# Nanobody substitutions against a Nocardiopsis acyl carrier protein

Target, an acyl carrier protein from Nocardiopsis (possibly one domain of it): MTDSVDGVSELRAWLIEEVARRTATDPRRVDPALPFSALGLTSRGAAELTGALEVHMGRPVPTLLAWQYPSIDTLARHLVTGAHPAAAAGPAPAAGAPAEEPFRR

Starting nanobody, numbered sequentially along the chain: QVQLVESGGGSVQAGGSLRLSCAASGSIFVALDMGWYRQAPGKQRELVAAILVDGSIKYADFVKGRFTISRDNAKNTVYLQMNSLKPEDTAVYYCKAKVVFEDDDGEEYDYWGQGTQVTVSS

All structures and statements about binding here come from computed predictions of the interface, not from measurements.

## CDR2 and the far end of CDR3

Design 1 is p.Leu52Ser, in the binder's CDR2, where leucine rests against Val55 of a target helix. It ranks worse than its parent, the best design so far and here the starting nanobody. No reliable pose emerges, probably because a small, polar serine cannot cover the valine as leucine does.

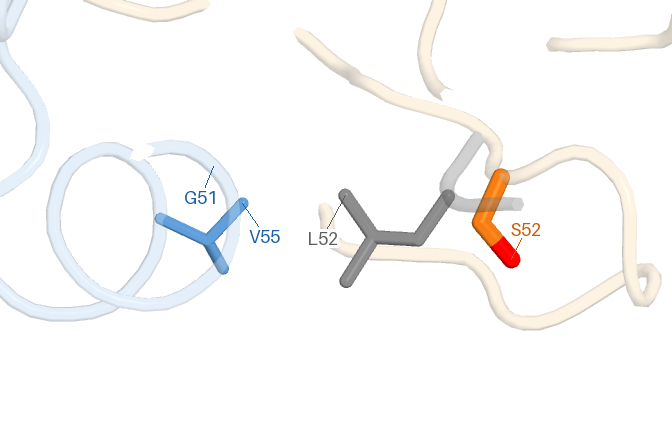
Close-up of p.Leu52Ser overlaid on the parent's pose, with the old side chain in gray, the new one in orange and target Gly51 and Val55 in blue. Each close-up shows one of several predicted models, with close polar atoms joined by dashes; only those that persist from model to model count as bonds in the text.

Design 2 changes CDR3 with p.Glu107Tyr/p.Asp110Leu. Glu107 only grazes target Arg105, whereas Asp110 lies against target Pro62 and Thr63 and hydrogen-bonds to the threonine, including its backbone. Predicted binding is weaker, and the placement is uncertain. Leucine's side chain cannot form hydrogen bonds, a plausible cost, although the tyrosine may contribute.

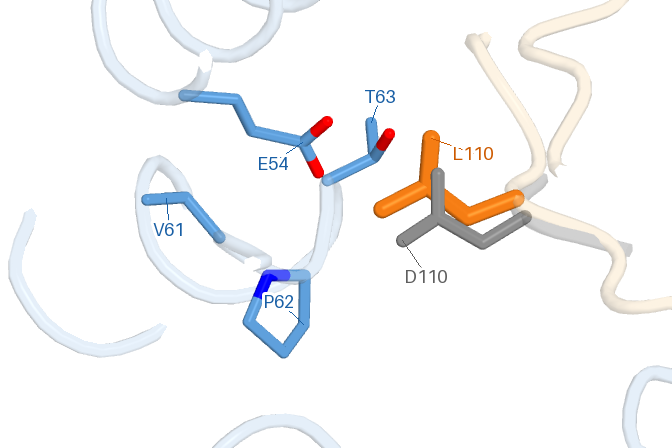
p.Asp110Leu overlaid on the parent's pose, with target Glu54, Val61, Pro62 and Thr63.

Design 3, p.Leu52Tyr/p.Glu108Tyr/p.Tyr111His, replaces the leucine on target Val55 and two CDR3 residues with no lasting target contact. The combination is predicted to destabilize the complex and gives no dependable pose. Position 52 may suit a medium aliphatic side chain better than either serine or a bulky ring, but three simultaneous changes leave the cause open.

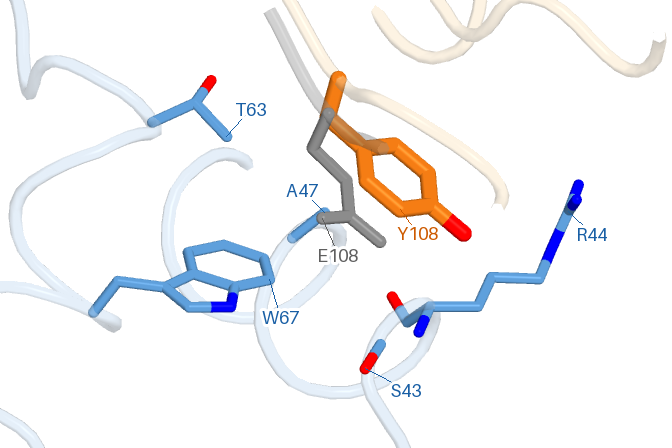
p.Glu108Tyr with target Ser43, Arg44, Ala47, Thr63 and Trp67.

In design 4, p.Glu108Ser/p.Tyr109Trp/p.Asp110His, the outgoing residues are the unengaged Glu108, Tyr109, which brushes target Thr63, and Asp110, which bonds to it. This design ranks worse and cannot be placed with confidence. Histidine can form hydrogen bonds, but its ring may miss aspartate's geometry, and the larger tryptophan could add crowding.

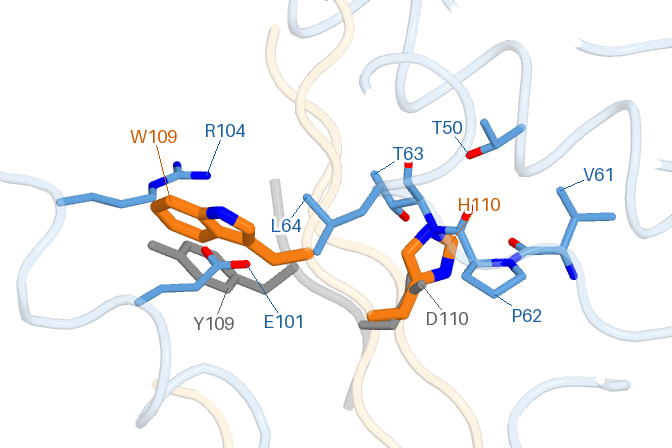
p.Asp110His and p.Tyr109Trp overlaid on the parent's pose, with target residues including Pro62, Thr63 and Leu64.

## Around target Glu54 and Val55

Design 5 is p.Lys96Arg/p.Asp110Leu. Lys96, at the base of CDR3, forms a salt bridge with target Glu54, while Asp110 holds target Thr63. Predicted binding weakens, with no settled pose. Arginine keeps the positive charge, so the lost aspartate hydrogen bonds are a reasonable suspect, though arginine's broader tip may also fit poorly.

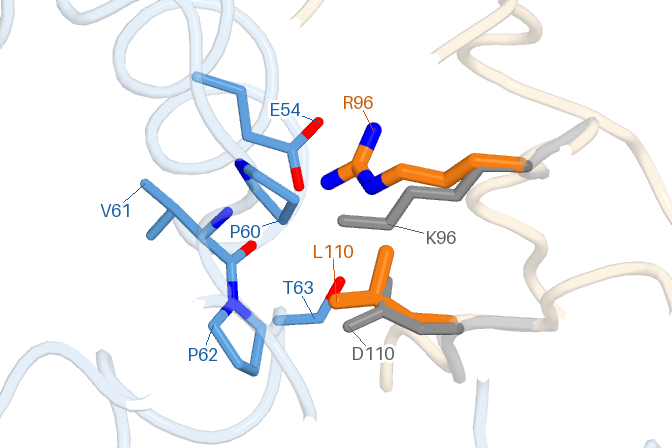
p.Asp110Leu and p.Lys96Arg overlaid on the parent's pose, with target Glu54 and Pro60 to Thr63.

Design 6 combines p.Lys58Tyr/p.Lys98Ile/p.Glu108Leu. In CDR2, Lys58 leans on target Val55, and in CDR3, Glu108 has no steady partner. Lys98 lies along target Thr50, Gly51 and Glu54, forms a salt bridge with that glutamate, and hydrogen-bonds to target Thr50, Thr63 and the Val61 backbone. The design ranks worse, and its orientation is unresolved. Isoleucine can supply none of those polar interactions, making it the likeliest of the three causes.

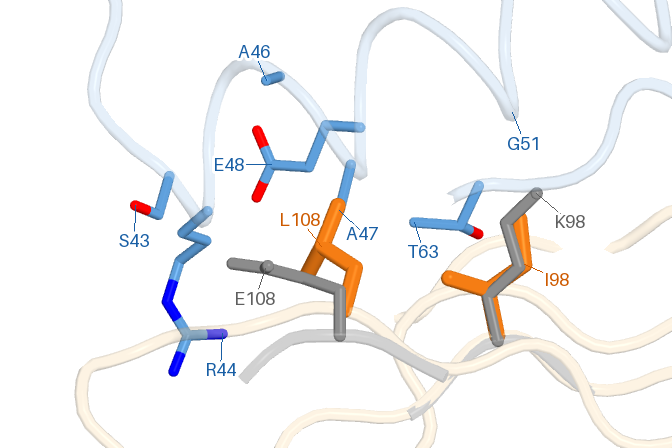
p.Lys98Ile and p.Glu108Leu overlaid on the parent's pose, with target residues including Arg44, Ala47, Gly51 and Thr63.

## CDR1 and target Arg44

Design 7 makes the single CDR1 substitution p.Leu32Ile, where leucine sits against target Arg44. It is predicted to destabilize the complex, and no convincing pose is found. The two residues are isomers, so shape probably matters here: isoleucine branches closer to the backbone and may meet the helix less comfortably.

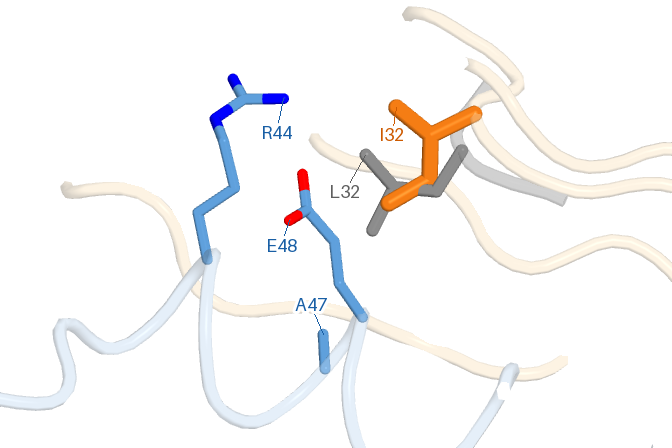
p.Leu32Ile overlaid on the parent's pose, with target Arg44, Ala47 and Glu48.

Design 8, p.Val30Phe/p.Asp104Thr, alters two marginal contacts, those of CDR1 Val30 with target Arg44 and CDR3 Asp104 with target Arg105. Predicted binding is weaker and the pose doubtful. Added bulk or a lost negative charge could be responsible, but such faint contacts explain little.

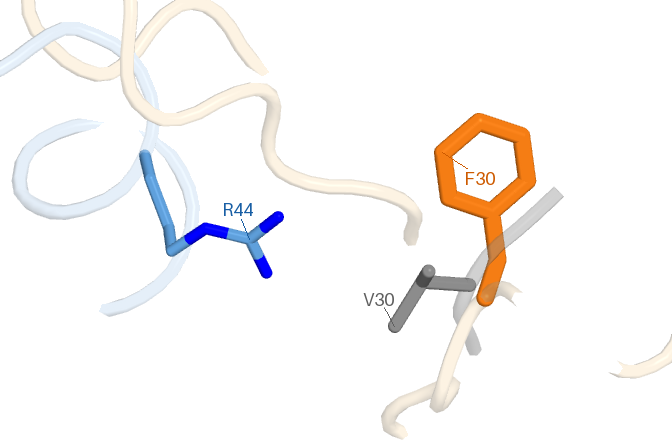
p.Val30Phe overlaid on the parent's pose, with target Arg44.

## The base of CDR3

Design 9 is p.Glu108Gly/p.Asp110Leu/p.Tyr111Phe. Of the three original residues, only Asp110 steadily engages the target, at Pro62 and Thr63. The design ranks worse, without a trustworthy pose. Leucine again removes side-chain hydrogen bonding, and glycine may also loosen the loop.

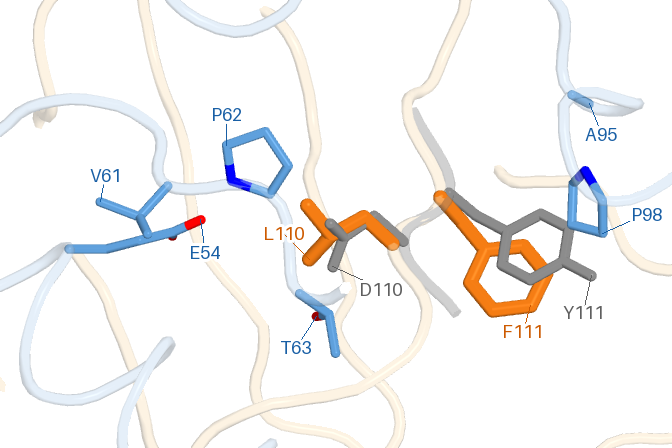
p.Asp110Leu and p.Tyr111Phe overlaid on the parent's pose, with target residues including Pro62, Thr63, Ala95 and Pro98.

Design 10, p.Glu107Gly/p.Asp110Gln/p.Tyr111Phe, replaces the glutamate skimming target Arg105, the aspartate on target Thr63 and the unengaged tyrosine. These changes are predicted to destabilize the complex, leaving its arrangement unclear. Glutamine is polar but longer than aspartate and neutral. Together with leucine and histidine, it suggests that position 110 favors a short, charged acceptor, although none is tested alone.

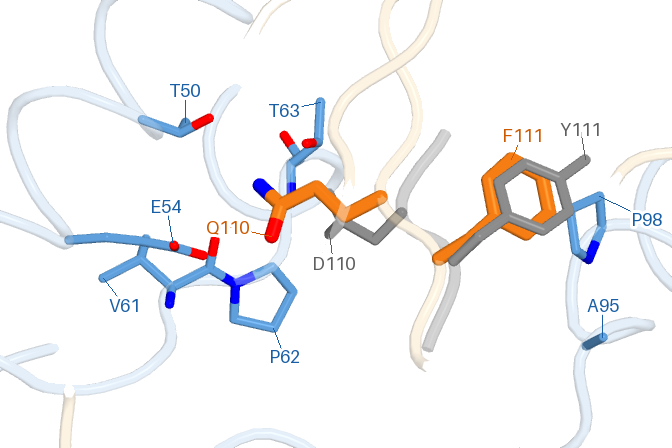
p.Asp110Gln and p.Tyr111Phe overlaid on the parent's pose, with target residues including Thr50, Glu54, Pro62 and Thr63.

Design 11 changes only the tyrosine, with p.Tyr111Ile, at a position lacking any consistent target contact. Predicted binding is weaker, and the binder has no well-defined placement. The contacts do not explain this; the tyrosine may help support the loop's own shape.

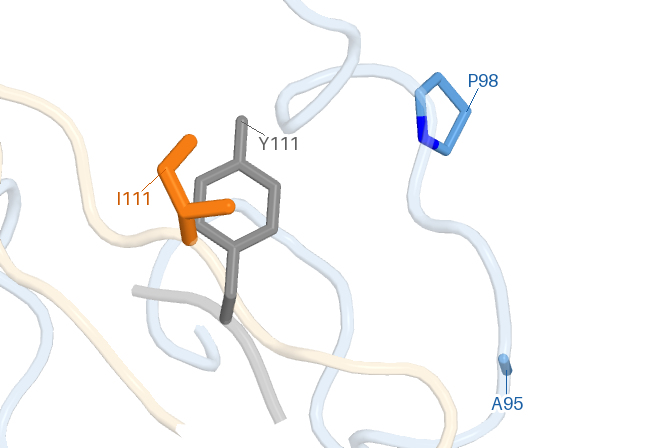
p.Tyr111Ile with target Ala95 and Pro98.

Design 12 is p.Lys98His/p.Gly106Ser. Lys98 links target Glu54 to Thr50, Val61 and Thr63, while Gly106 has no regular partner. The pair ranks worse and yields no credible pose. Histidine is shorter and mostly neutral, so, like isoleucine, it probably cannot stand in for lysine's charged tip. An effect of the serine cannot be excluded.

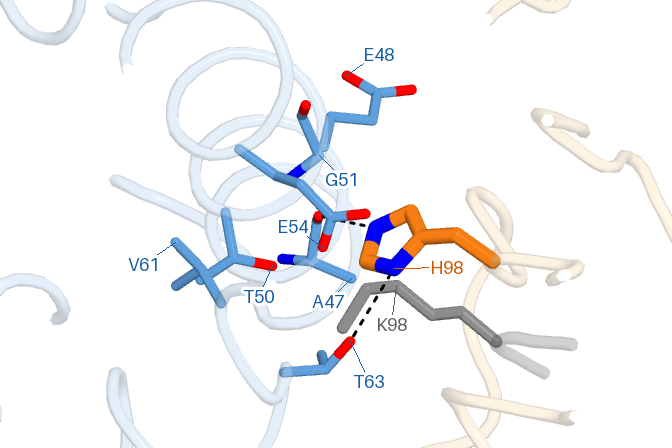
p.Lys98His with target residues including Thr50, Glu54, Val61 and Thr63.

Design 13, p.Lys96Phe, puts an aromatic ring in place of the other lysine paired with target Glu54. This is predicted to destabilize the complex, and the pose is indeterminate. Phenylalanine cannot form the salt bridge and would set a nonpolar ring beside a carboxylate, which likely accounts for the loss.

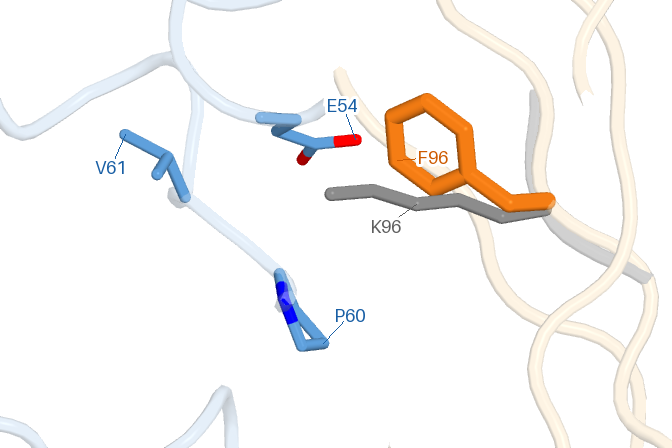
p.Lys96Phe overlaid on the parent's pose, with target Glu54, Pro60 and Val61.

Design 14 returns to the unengaged tyrosine with p.Tyr111Leu. It ranks worse, again with an unreliable pose. Both aliphatic replacements lose ground on their own, which suggests a role for tyrosine that the target contacts do not reveal.

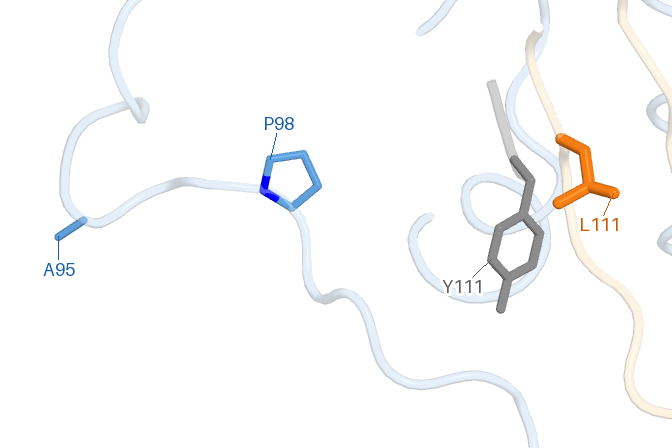
p.Tyr111Leu with target Ala95 and Pro98.

## CDR3 along target Ser43 to Ala47

Design 15, still built on the starting nanobody, is p.Ala31Ile/p.Val100Tyr/p.Glu108Gln. Val100 just reaches target Arg44, and neither CDR1 Ala31 nor Glu108 makes steady contact. Predicted binding is stronger, and this design becomes the parent. Tyr100 now lies against target Ser43 and Arg44, Gln108 meets target Ala47 and Thr63, and Ile31 remains unengaged. The larger ring and the neutral amide plausibly extend the contact surface, though their contributions cannot be separated.

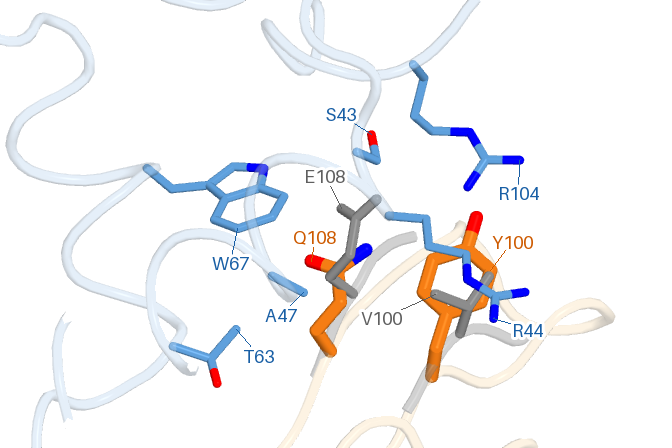
p.Glu108Gln and p.Val100Tyr with target residues including Ser43, Arg44, Ala47 and Thr63.

Design 16, p.Tyr100Pro/p.Gln108Glu/p.Tyr109Leu, replaces the ring on target Ser43 and Arg44, the amide on target Ala47 and Thr63, and the tyrosine grazing that threonine. It ranks far worse, has no secure pose and is discarded. It probably gives up both newly gained contact patches, and proline may also distort the loop backbone.

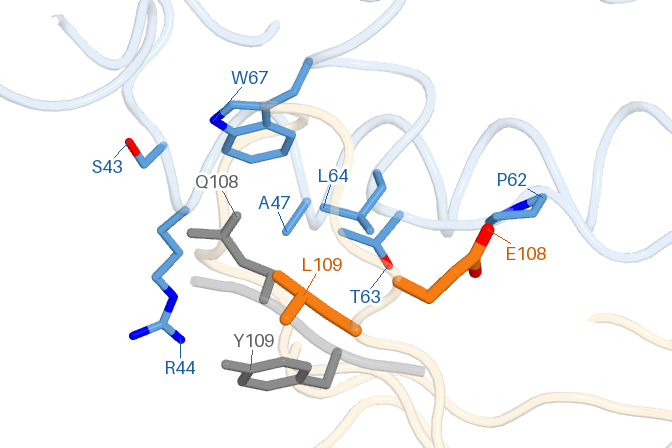
p.Gln108Glu and p.Tyr109Leu overlaid on the parent's pose, with target residues including Ala47, Pro62, Thr63 and Leu64.

## CDR1 and CDR2 on the target helix

Design 17 applies p.Lys58Asn to design 15, shortening the CDR2 side chain that rests on target Val55. The substitution is predicted to stabilize the complex and is carried forward. Asn58 keeps the valine contact, while the pose shifts and brings binder Asp33 close to the like-charged target Glu54. A compact, neutral residue may sit more easily beside valine, but the contacts alone do not explain the gain.

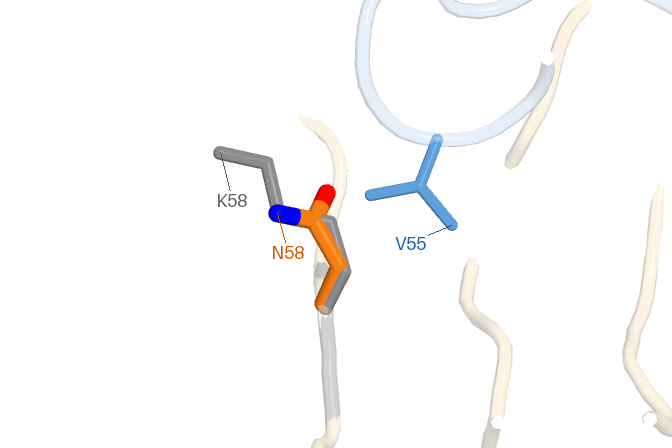
p.Lys58Asn with target Val55, the earlier binder overlaid on the variant's pose.

Design 18 is p.Asp33Ser/p.Gly106Val, replacing that CDR1 aspartate near target Glu54 and a CDR3 glycine with no stable contact. It ranks better, and both substitutions are kept. Ser33 only brushes the glutamate, Val106 stays unengaged, and with another shift in pose, binder Tyr109 settles against target Leu64. Relief of charge repulsion is the likely reason, although valine may also help by stiffening the loop.

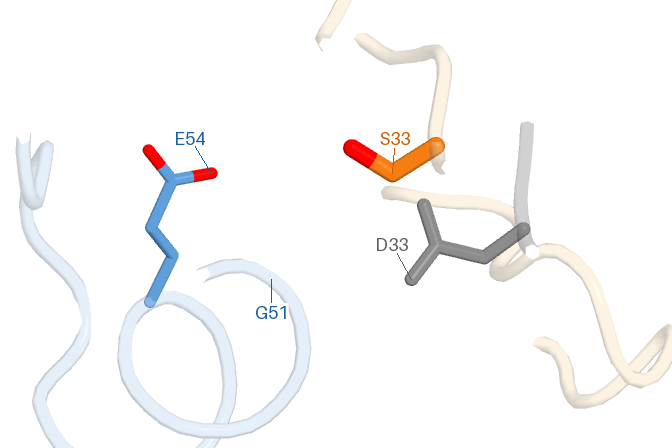
p.Asp33Ser with target Gly51 and Glu54.

## The interface as a whole

Design 18 is the best overall, carrying p.Ala31Ile/p.Asp33Ser/p.Lys58Asn/p.Val100Tyr/p.Gly106Val/p.Glu108Gln. It ranks far better than the starting nanobody, and its predicted interface is moderately confident.

Its sequence is: QVQLVESGGGSVQAGGSLRLSCAASGSIFVILSMGWYRQAPGKQRELVAAILVDGSINYADFVKGRFTISRDNAKNTVYLQMNSLKPEDTAVYYCKAKVYFEDDDVEQYDYWGQGTQVTVSS

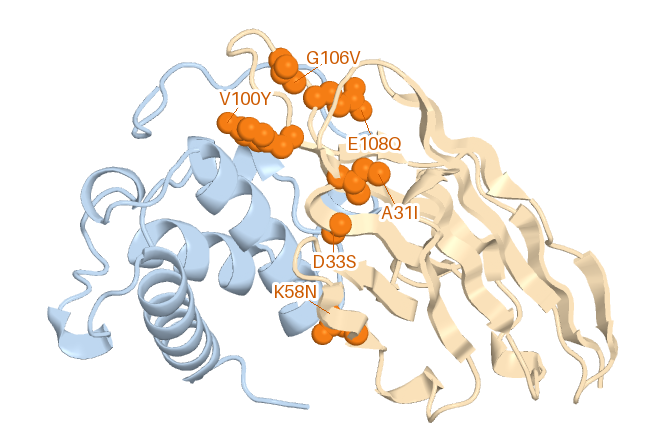
The whole final complex, with the target in pale blue, the binder in pale orange and side chains that differ from the start as orange spheres.

The predictions favor a polar core, with binder Lys96 and Lys98 paired to target Glu54 and Lys98 also bonding to target Thr50, Val61 and Thr63. They favor keeping binder Asp110 for its hydrogen bonds to Thr63, even though it too ends up near Glu54. The untested framework residues Tyr37, Leu47 and Trp112 cover target Glu54, Val55 and Gly58 to Pro60.

Around this core, the preferred binder has leucine at 32 against target Ala47 and Glu48, leucine at 52 and a compact neutral residue at 58 against target Val55, and tyrosines at 100 and 109 against target Ser43/Arg44 and Thr63/Leu64. Neutral polar residues at 33 and 108 also accompany stronger predicted binding, though neither is isolated and Gln108's contacts do not persist in the best design.

The predictions argue against removing either core lysine, swapping Asp110 for a larger neutral residue, reshaping the two leucines, or making position 111 aliphatic, even though Tyr111 has no steady contact with the target.